# Minibinder variants against a CYTH domain-containing protein

The target is a CYTH domain-containing protein.

Target sequence: MPRNVEIKAKVADPENLIKNAKLLAGDDGIITEQEDTFFNAPNGRLKLRNIKGEQSVLIHYNRPDQEGPKLSDFHTATVDDVEAMKIVLTDALGVKGVVKKSRLLIMLGQTRIHIDDVHGLGHFMELEVMLQDDQSVEDGQKIAEEIMDKLDISSSELLDCAYTDMILKNK

Starting binder sequence: MSVIFMIRVRFGNEVVIKFDNGKIALLEIEGNKYRLYLWEDGEFVEVDDSEFSEEELDEIDERI

The predicted pose of the binder on its target:
């Protein structure tokens, strides 16, 4: 698995962010449409993921029995007829929730910029900095911070160097 | 202006997630199995799903 640093933020002015991101990257990006339907399940969590133009999947996250710290399972099944499956599972289980979004992906070197319109919840952005083998987490954080500055995004909460210490201590 | 509400760092099969409420989780994935931990008092303590809100579990599930 590659290493990365990701930041997620709520966006107040998505039109200005999109304009600035396209200008910074010199690329118009790619739009995808995604719908996740969460069903009531007797055990664990059950989600049907439909991404336009991609293979739909049904994912089950198994919750462990009642005892101390537990290993959890997950299983994924491909779904050819997502609309029929949605009807079947809706009738059988009922819907717990639906998350529908339009995602703009803009590539900027080793960074993926996601700008999402999450229906009913607002607009969000994600930066995903893919670390090269010779780069540290701190290098990735500096890259993300530099891009945030260029996109005129700020935050009261920043990634702390203590994260790296926590991870290294646990290993 | 934006407010960052989640920061994530991936190290291969391990993901550290800091939520906007200050909670810090470690997700460890191996094949089709996973473990969850919370950062408490200077160490990661293994926990189950009941320690997380539905919203937090949705974010964790996206990383599995």
């Amino acid at each position: 698995m590659p290493r990365n640093v990701e930041i997620k933020a709520k966006v107040a002015d998505p039109e200005n962010l999109i304009k600035n991101a396209k200008l910074l990257a010199g690329d118009d990006g790619i739009i995808t449409e995604q719908e996740d339907t969460f069903f009531n399940a007797p055990n664990g969590r059950l989600k049907l993921r439909n991404i336009k133009g991609e293979q739909s999947v049904l994912i089950h996250y198994n919750r462990p029995d009642q005892e101390g710290p537990k290993l959890s399972d997950f299983h994924t099944a491909t779904v050819d007829d997502v609309e029929a499956m949605k009807i079947v599972l809706t009738d059988a289980l009922g819907v717990k929730g639906v998350v529908k979004k339009s995602r703009l992906l803009i590539m900027l070197g080793q960074t993926r910029i996601h700008i999402d319109d999450v229906h009913g919840l607002g607009h969000f952005m994600e930066l995903e900095v893919m670390l090269q083998d010779d780069q540290s987490v701190e290098d990735g954080q500096k890259i993300a911070e530099e891009i945030m500055d260029k996109l005129d995004i700020s935050s009261s909460e920043l990634l702390d160097c203590a994260y790296t210490d926590m991870i290294l201590k646990n290993k | 202006m934006s407010v960052i509400f989640m920061i994530r760092v991936r190290f291969g099969n391990e993901v550290v997630i800091k939520f906007d409420n200050g909670k810090i989780a470690l997700l460890e994935i191996e094949g089709n199995k996973y473990r969850l931990y919370l950062w408490e008092d200077g160490e990661f303590v293994e926990v189950d799903d009941s320690e997380f809100s539905e919203e937090e579990l949705d974010e964790i599930d996206e990383r599995i």

All structures and binding outcomes described here come from computation, and none from experiment.

## Strand 1 and the flanking loops

In the R10K/I64L mutant, the predicted interaction with the target is preserved. Binder position 10 pairs with target N4 through its backbone, which lysine does as readily as arginine, and leucine at position 64 still rests against target Y61 and F74. The starting design remains the reference, meaning the best design so far, on which each mutant is built and against which it is judged.

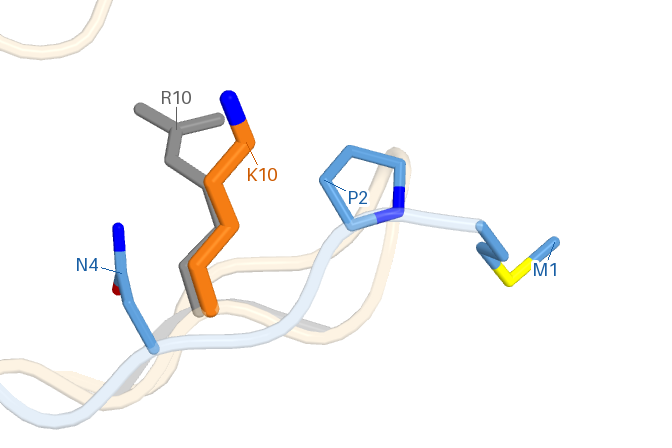
R10K beside target M1, P2 and N4, with the old side chain in gray, the new one in orange and target residues in blue. Here and below, any dashes link polar atoms that lie close in one sampled model; the discussion ignores those that don't recur across predictions.

M1Q/I7F/F11E likely favors complex formation, by a wide margin. At binder position 7 in strand 1, isoleucine meets target L158 and L159, whereas the larger phenylalanine spans target V5, I7, Q141, L159 and Y163. Binder E11 forms a salt bridge with target R3, against which phenylalanine only packs, and Q1 replaces a loosely engaged methionine with hydrogen bonds to target D152 and S154. Each change could contribute, and all three enter the reference.

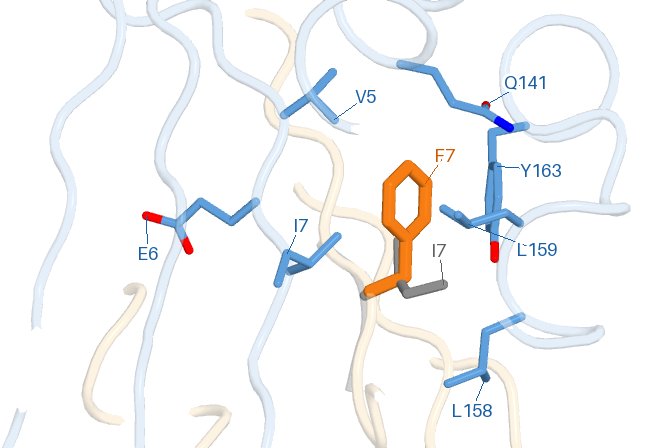
I7F among target V5, I7, Q141, L158, L159 and Y163.

As a result of E14K/D49S, predicted affinity toward the target is gained. Binder loop residue 49 gives up a salt bridge with target R63, instead lying against R63 and P64 and forming a backbone hydrogen bond with the latter. Position 14 in strand 2 only grazes the target with either charge, so the loop is the more plausible source of the gain, although it is not tested alone. Both mutations are carried forward.

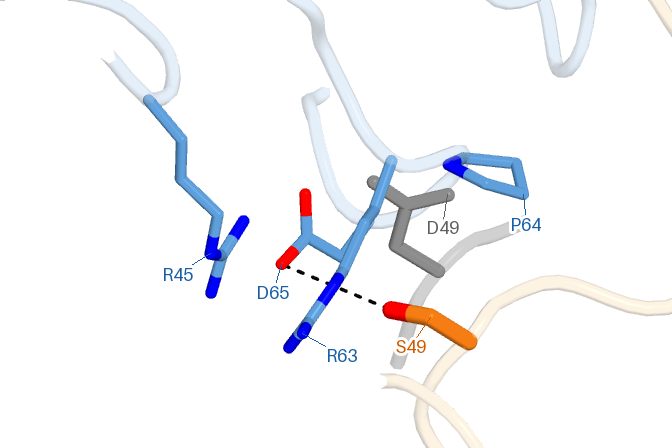
D49S beside target R45, R63, P64 and D65.

## The N-terminal segment, the helix and the sheet edges

Relative to the reference, Q1N/E59K/E62K gives a poorer predicted binder. In the binder's helix, E59 pairs with target K8, and E62 with target K47 and R49. The lysines abolish these salt bridges, and K62 brings its positive charge close to target K8. At the binder's N terminus, the hydrogen bond shifts from target D152 to S154. Charge reversal against a basic surface probably explains the decline, and the mutant is set aside.

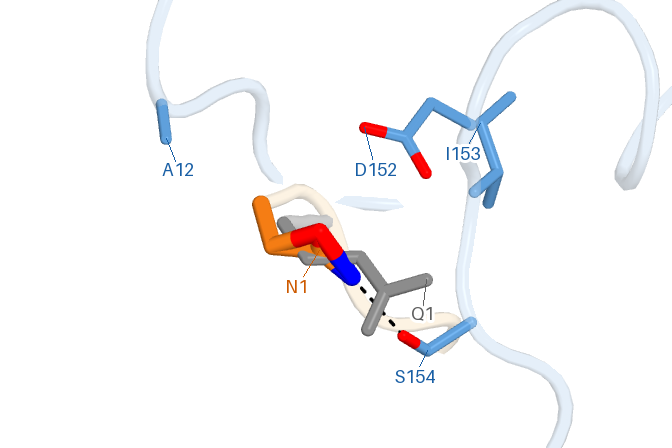
Q1N beside target A12, D152, I153 and S154.

When the binder is modified through V3L/K33I/S49D, its modelled affinity falls. Isoleucine at strand 4 position 33 keeps target L71 but loses D73, an acidic partner poorly suited to a hydrocarbon. Binder D49 recovers the salt bridge with target R63 at the expense of the backbone bond to P64. New packing of binder L3 against target S154 apparently does not compensate, and the reference stands.

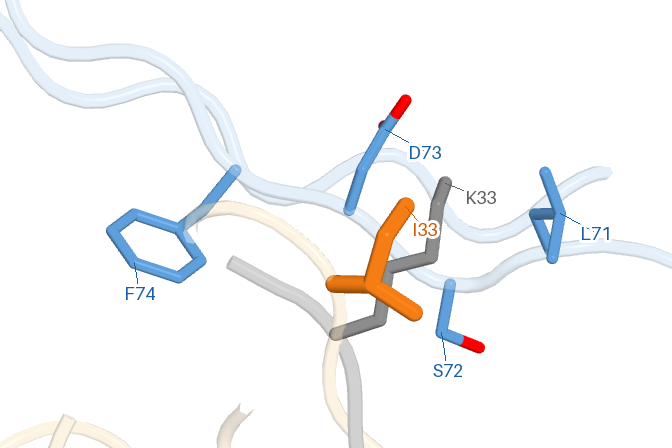
K33I beside target L71, S72, D73 and F74.

In the E11R/L57M mutant, the predicted interaction is greatly weakened. Arginine at binder position 11 turns the salt bridge with target R3 into a meeting of like charges, while methionine at helix position 57 largely loses leucine's contact with target R63. Repulsion is a reasonable explanation, although the helix change may share in the loss. Neither mutation is kept.

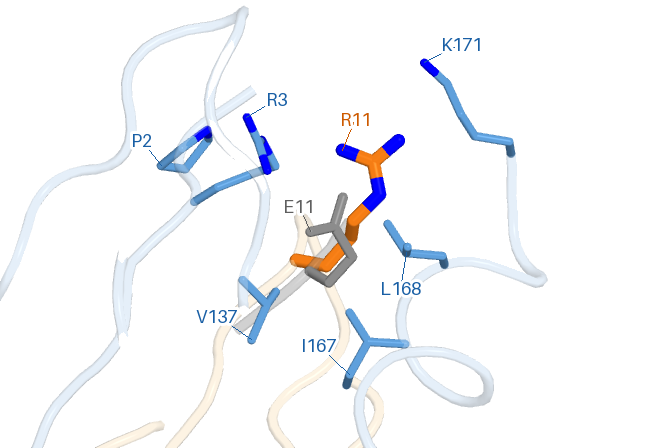
E11R among target P2, R3, V137, I167, L168 and K171.

S2D/I4L likely disfavors complex formation. In the reference, binder I4 nestles among target I7, M148, S155, L158 and L159, and the backbones of binder S2 and I4 bond to target S154. The mutated residues leave these partners and merely brush target K8, A9 and K10. The loop's position may depend on isoleucine's shape, on a small neutral residue at position 2, or on both. The reference is retained.

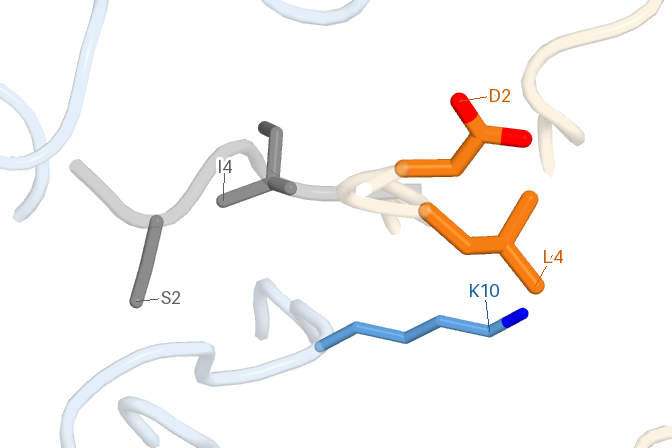
I4L and S2D near target K10, with the old binder superimposed on the new pose.

With E46W/V47D/S49W, predicted affinity is neither gained nor lost. Binder position 46 in strand 5 exchanges target K70 for P69, and position 47 stays peripheral. Binder W49 still lies against target R63 and P64 but lacks serine's backbone bond, which suggests that this bond is dispensable. The mutations are not adopted.

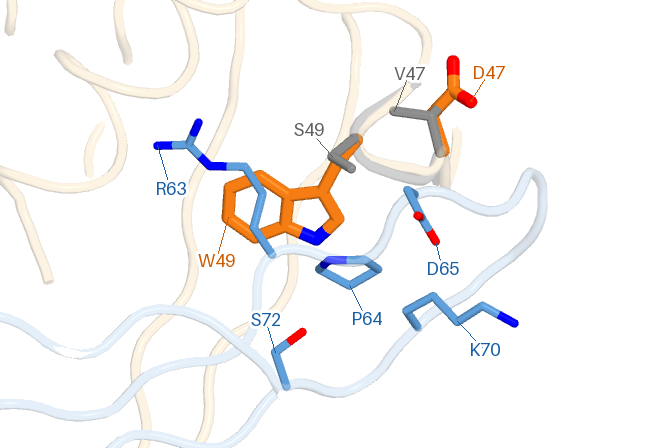
S49W and V47D near target R63, P64, D65, K70 and S72.

Compared with the reference, M6F/L26F/D61N is predicted to be a much poorer binder. Binder position 6 keeps its backbone pairing and packing with target K8. However, F26 in strand 3 loses leucine's contact with target N170, and the neutral N61 in the helix cannot maintain the salt bridge to target R63. Binder Q1 also loses contacts. The cost cannot be assigned to any one mutation, and all are dropped.

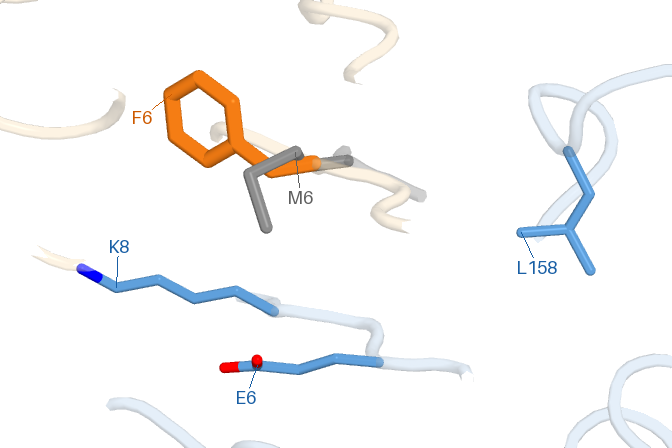
M6F beside target E6, K8 and L158.

## The paired strands 1 and 4

Through R8A/K33Q, the binder's computed affinity rises. Alanine at position 8 retains the backbone pairing with target E6 while giving up arginine's salt bridges to target E6 and E128 and its hydrogen bond to N4. Binder Q33 stays against target L71 and hydrogen-bonds to D73, and binder M6 gains packing on target E6. The contacts do not fully explain the improvement, but they suggest that the arginine's salt bridges are unnecessary. This mutant becomes the reference.

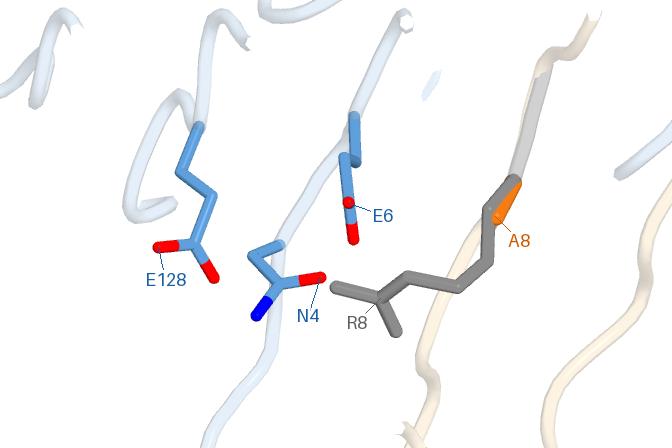
R8A beside target N4, E6 and E128.

In the I4D/Q33K mutant, the modelled interaction is weakened. Aspartate at binder position 4 abandons the patch around target I7, M148, L158 and L159 for target K10, and binder S2 loses its hydrogen bonds. Binder K33 keeps target L71 and forms a salt bridge with D73. The likelier cause is position 4, since a carboxylate is costly to bury among nonpolar side chains. The reference is unchanged.

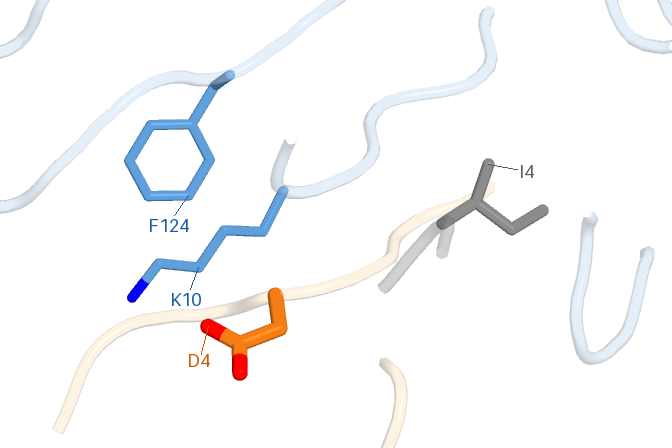
I4D near target K10 and F124, with the old binder superimposed on the new pose.

F7Y/A8N/N32T likely disfavors complex formation strongly, and is not kept. Binder Y7 retains phenylalanine's partners and adds a hydrogen bond to target Q141, while N8 and T32 keep their backbone pairing and add packing on target E6 and H75, respectively. Although binder I4 loses target M148, the contacts offer no clear reason for so large a decline. One possibility is that the tyrosine hydroxyl fits poorly in a mostly nonpolar site.

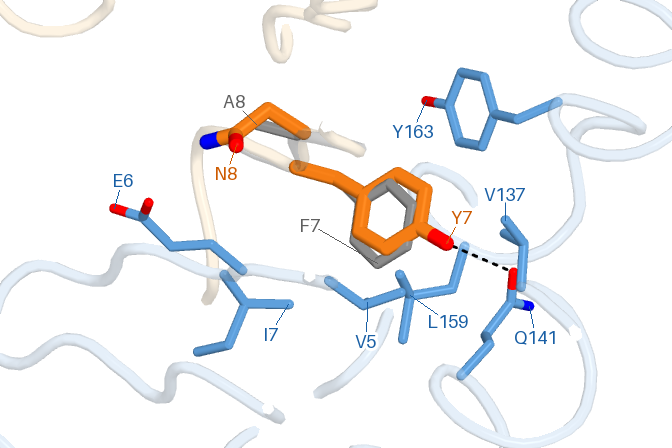
F7Y and A8N among target V5, E6, I7, V137, Q141, L159 and Y163.

As a result of R10A/E11D/Y34W, predicted affinity is reduced. Binder A10 loses packing on target P2, and the shorter D11 keeps its salt bridge with target R3 but no longer reaches I167. In strand 4, W34 packs more broadly than tyrosine, taking in target R63 and P64, yet forfeits the hydrogen bond to R63. Any of these losses may matter, and the reference stays.

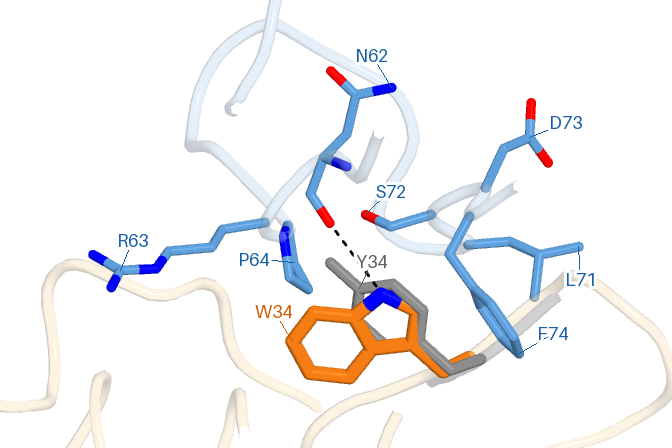
Y34W among target N62, R63, P64, S72 and F74.

Relative to the reference, F5L/Q33K yields an equivalent predicted binder, and is not adopted. Leucine at binder position 5 preserves the backbone bond to target K8 and the packing on A9 and F124, so an aromatic ring seems optional. Binder K33 replaces a hydrogen bond to target D73 with a salt bridge. Its tolerance here supports I4D as the main liability in I4D/Q33K.

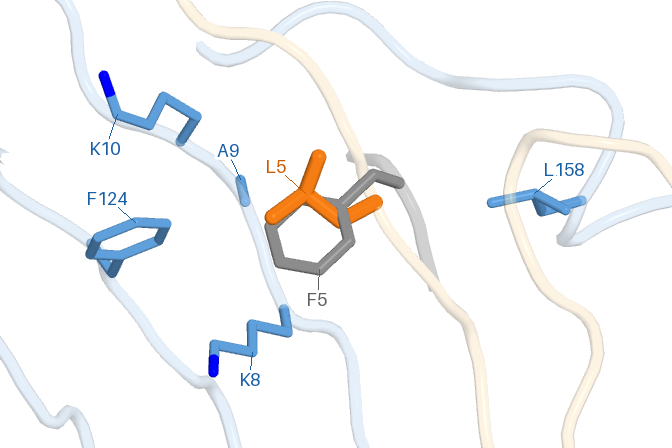
F5L among target K8, A9, K10, F124 and L158.

## Strand 5, the helix and the interface rim

With the binder modified by K14D/E46D, its expected affinity holds steady. Binder D14 loses lysine's hydrogen bonds to target N170, while D46 lies against target K70 as glutamate does. A positive charge at position 14 therefore appears to add little. The reference is retained.

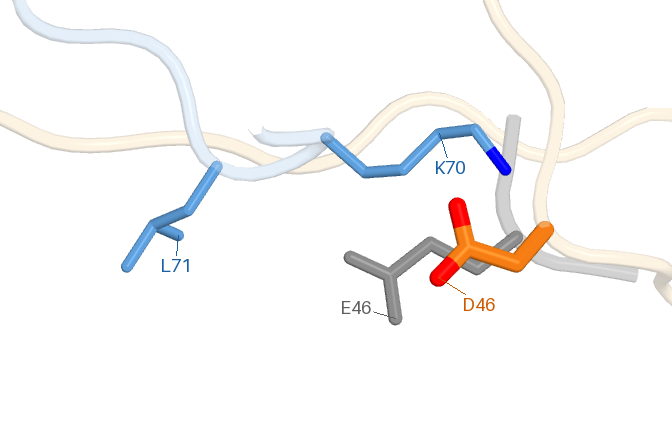
E46D beside target K70 and L71.

In the E28K/N32F/E46I mutant, the computed interaction is preserved. Binder K28 in strand 3 reaches the backbone of target K171, where glutamate hardly engages the target. Loop residue F32 keeps the backbone bond to target F74 and adds packing on H75, and binder I46 still meets target K70. The added contacts bring no evident benefit, and the mutations are not carried forward.

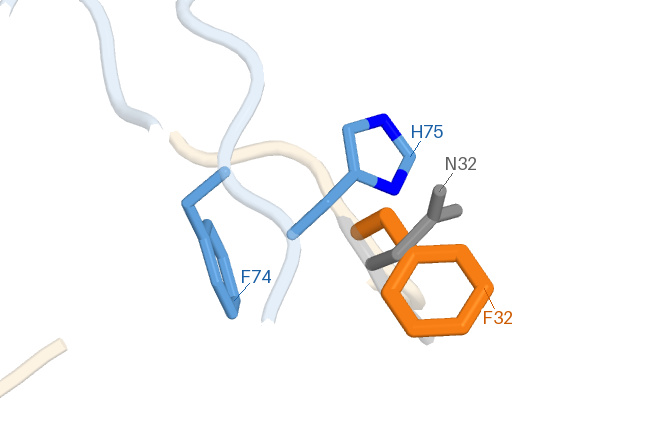
N32F beside target F74 and H75.

F44Q/D61P likely disfavors complex formation to a large degree. Glutamine in strand 5 loses phenylalanine's hydrophobic contact with target M166. Proline at binder position 61 removes the salt bridges to target R45 and R63 and the backbone hydrogen bond to Y61, and may also distort the helix. Both replacements of D61 thus accompany large declines, though neither is tested alone. The mutant is set aside.

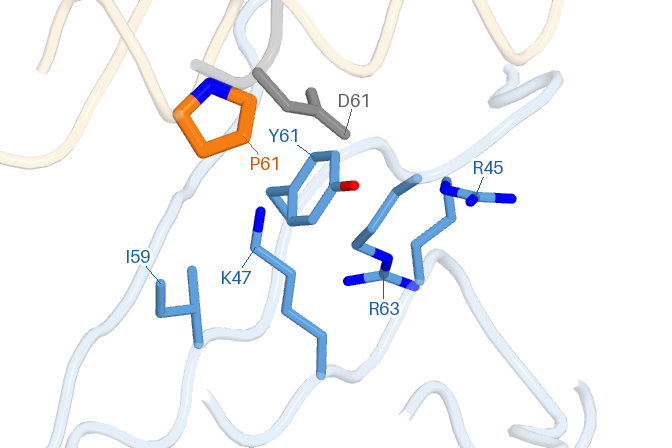
D61P among target R45, K47, I59, Y61 and R63.

Following E46N/E54Y, modelled affinity is neither gained nor lost. Binder N46 remains against target K70 and adds a hydrogen bond to its backbone. In the helix, Y54 gives up the salt bridge with target R45 and finds no lasting partner, a loss perhaps cushioned by binder D58 and D61, which also pair with that arginine. The reference stands.

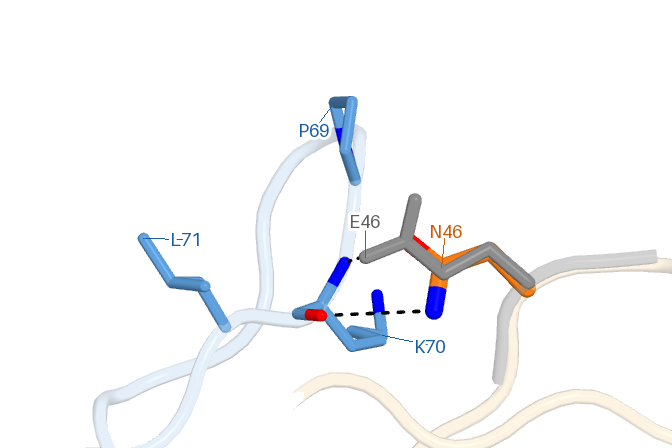
E46N beside target P69, K70 and L71.

Against the reference, K14H/N32S makes an equivalent binder in the predictions. Binder H14 trades hydrogen bonds with target N170 for packing on K171. Binder S32 keeps the backbone bond with target F74, as does every residue tried at that position. Neither mutation is adopted.

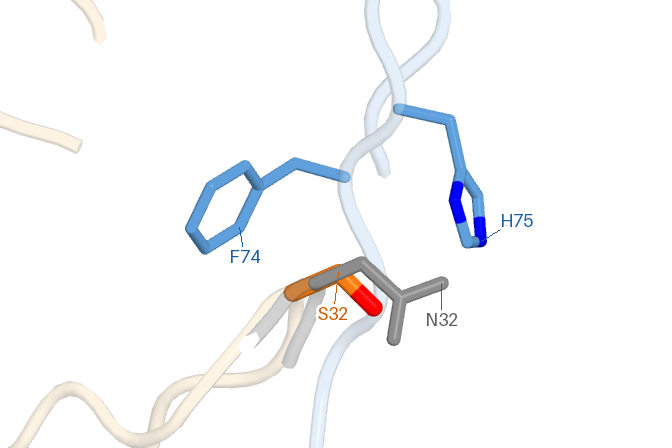
N32S beside target F74 and H75.

## The interface as a whole

The best design overall carries M1Q/I7F/R8A/F11E/E14K/K33Q/D49S. It ranks far above the starting design, and its interface is predicted with confidence.

Final binder sequence: QSVIFMFAVREGNKVVIKFDNGKIALLEIEGNQYRLYLWEDGEFVEVDSSEFSEEELDEIDERI

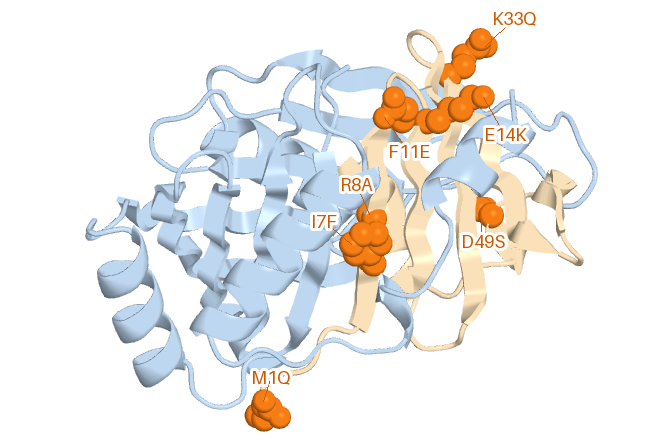
The whole final complex, with the target in pale blue, the binder in pale orange and the side chains that differ from the start as orange spheres.

The predictions favor a binder that pairs its backbone with the target along both edges: strand 1 with target N4, E6 and K8, and positions 32 and 34 with target F74 and S72. Hydrophobic side chains support this frame, with isoleucine at binder position 4 against target M148 and L159, phenylalanine at 7 against target V5 and Y163, and phenylalanine at 44 against target M166. Acidic residues suit the target's basic sites: binder E11 faces target R3, and binder E59, D61 and E62 face target K8, R45, K47, R49 and R63. The best design also has alanine at 8, glutamine at 33, tyrosine at 34 and an uncharged residue at 49. Binder positions 14, 32 and 46 accept varied side chains, and position 5 accepts leucine as well as phenylalanine.

Because the mutations come in groups, preferences at single positions remain inferences. With that limit, the predictions argue against positive charge at binder positions 11, 59 and 62, removal of the carboxylate at 61, added polarity at 4, 7 or 44, and changes that draw the N-terminal loop off its hydrophobic patch.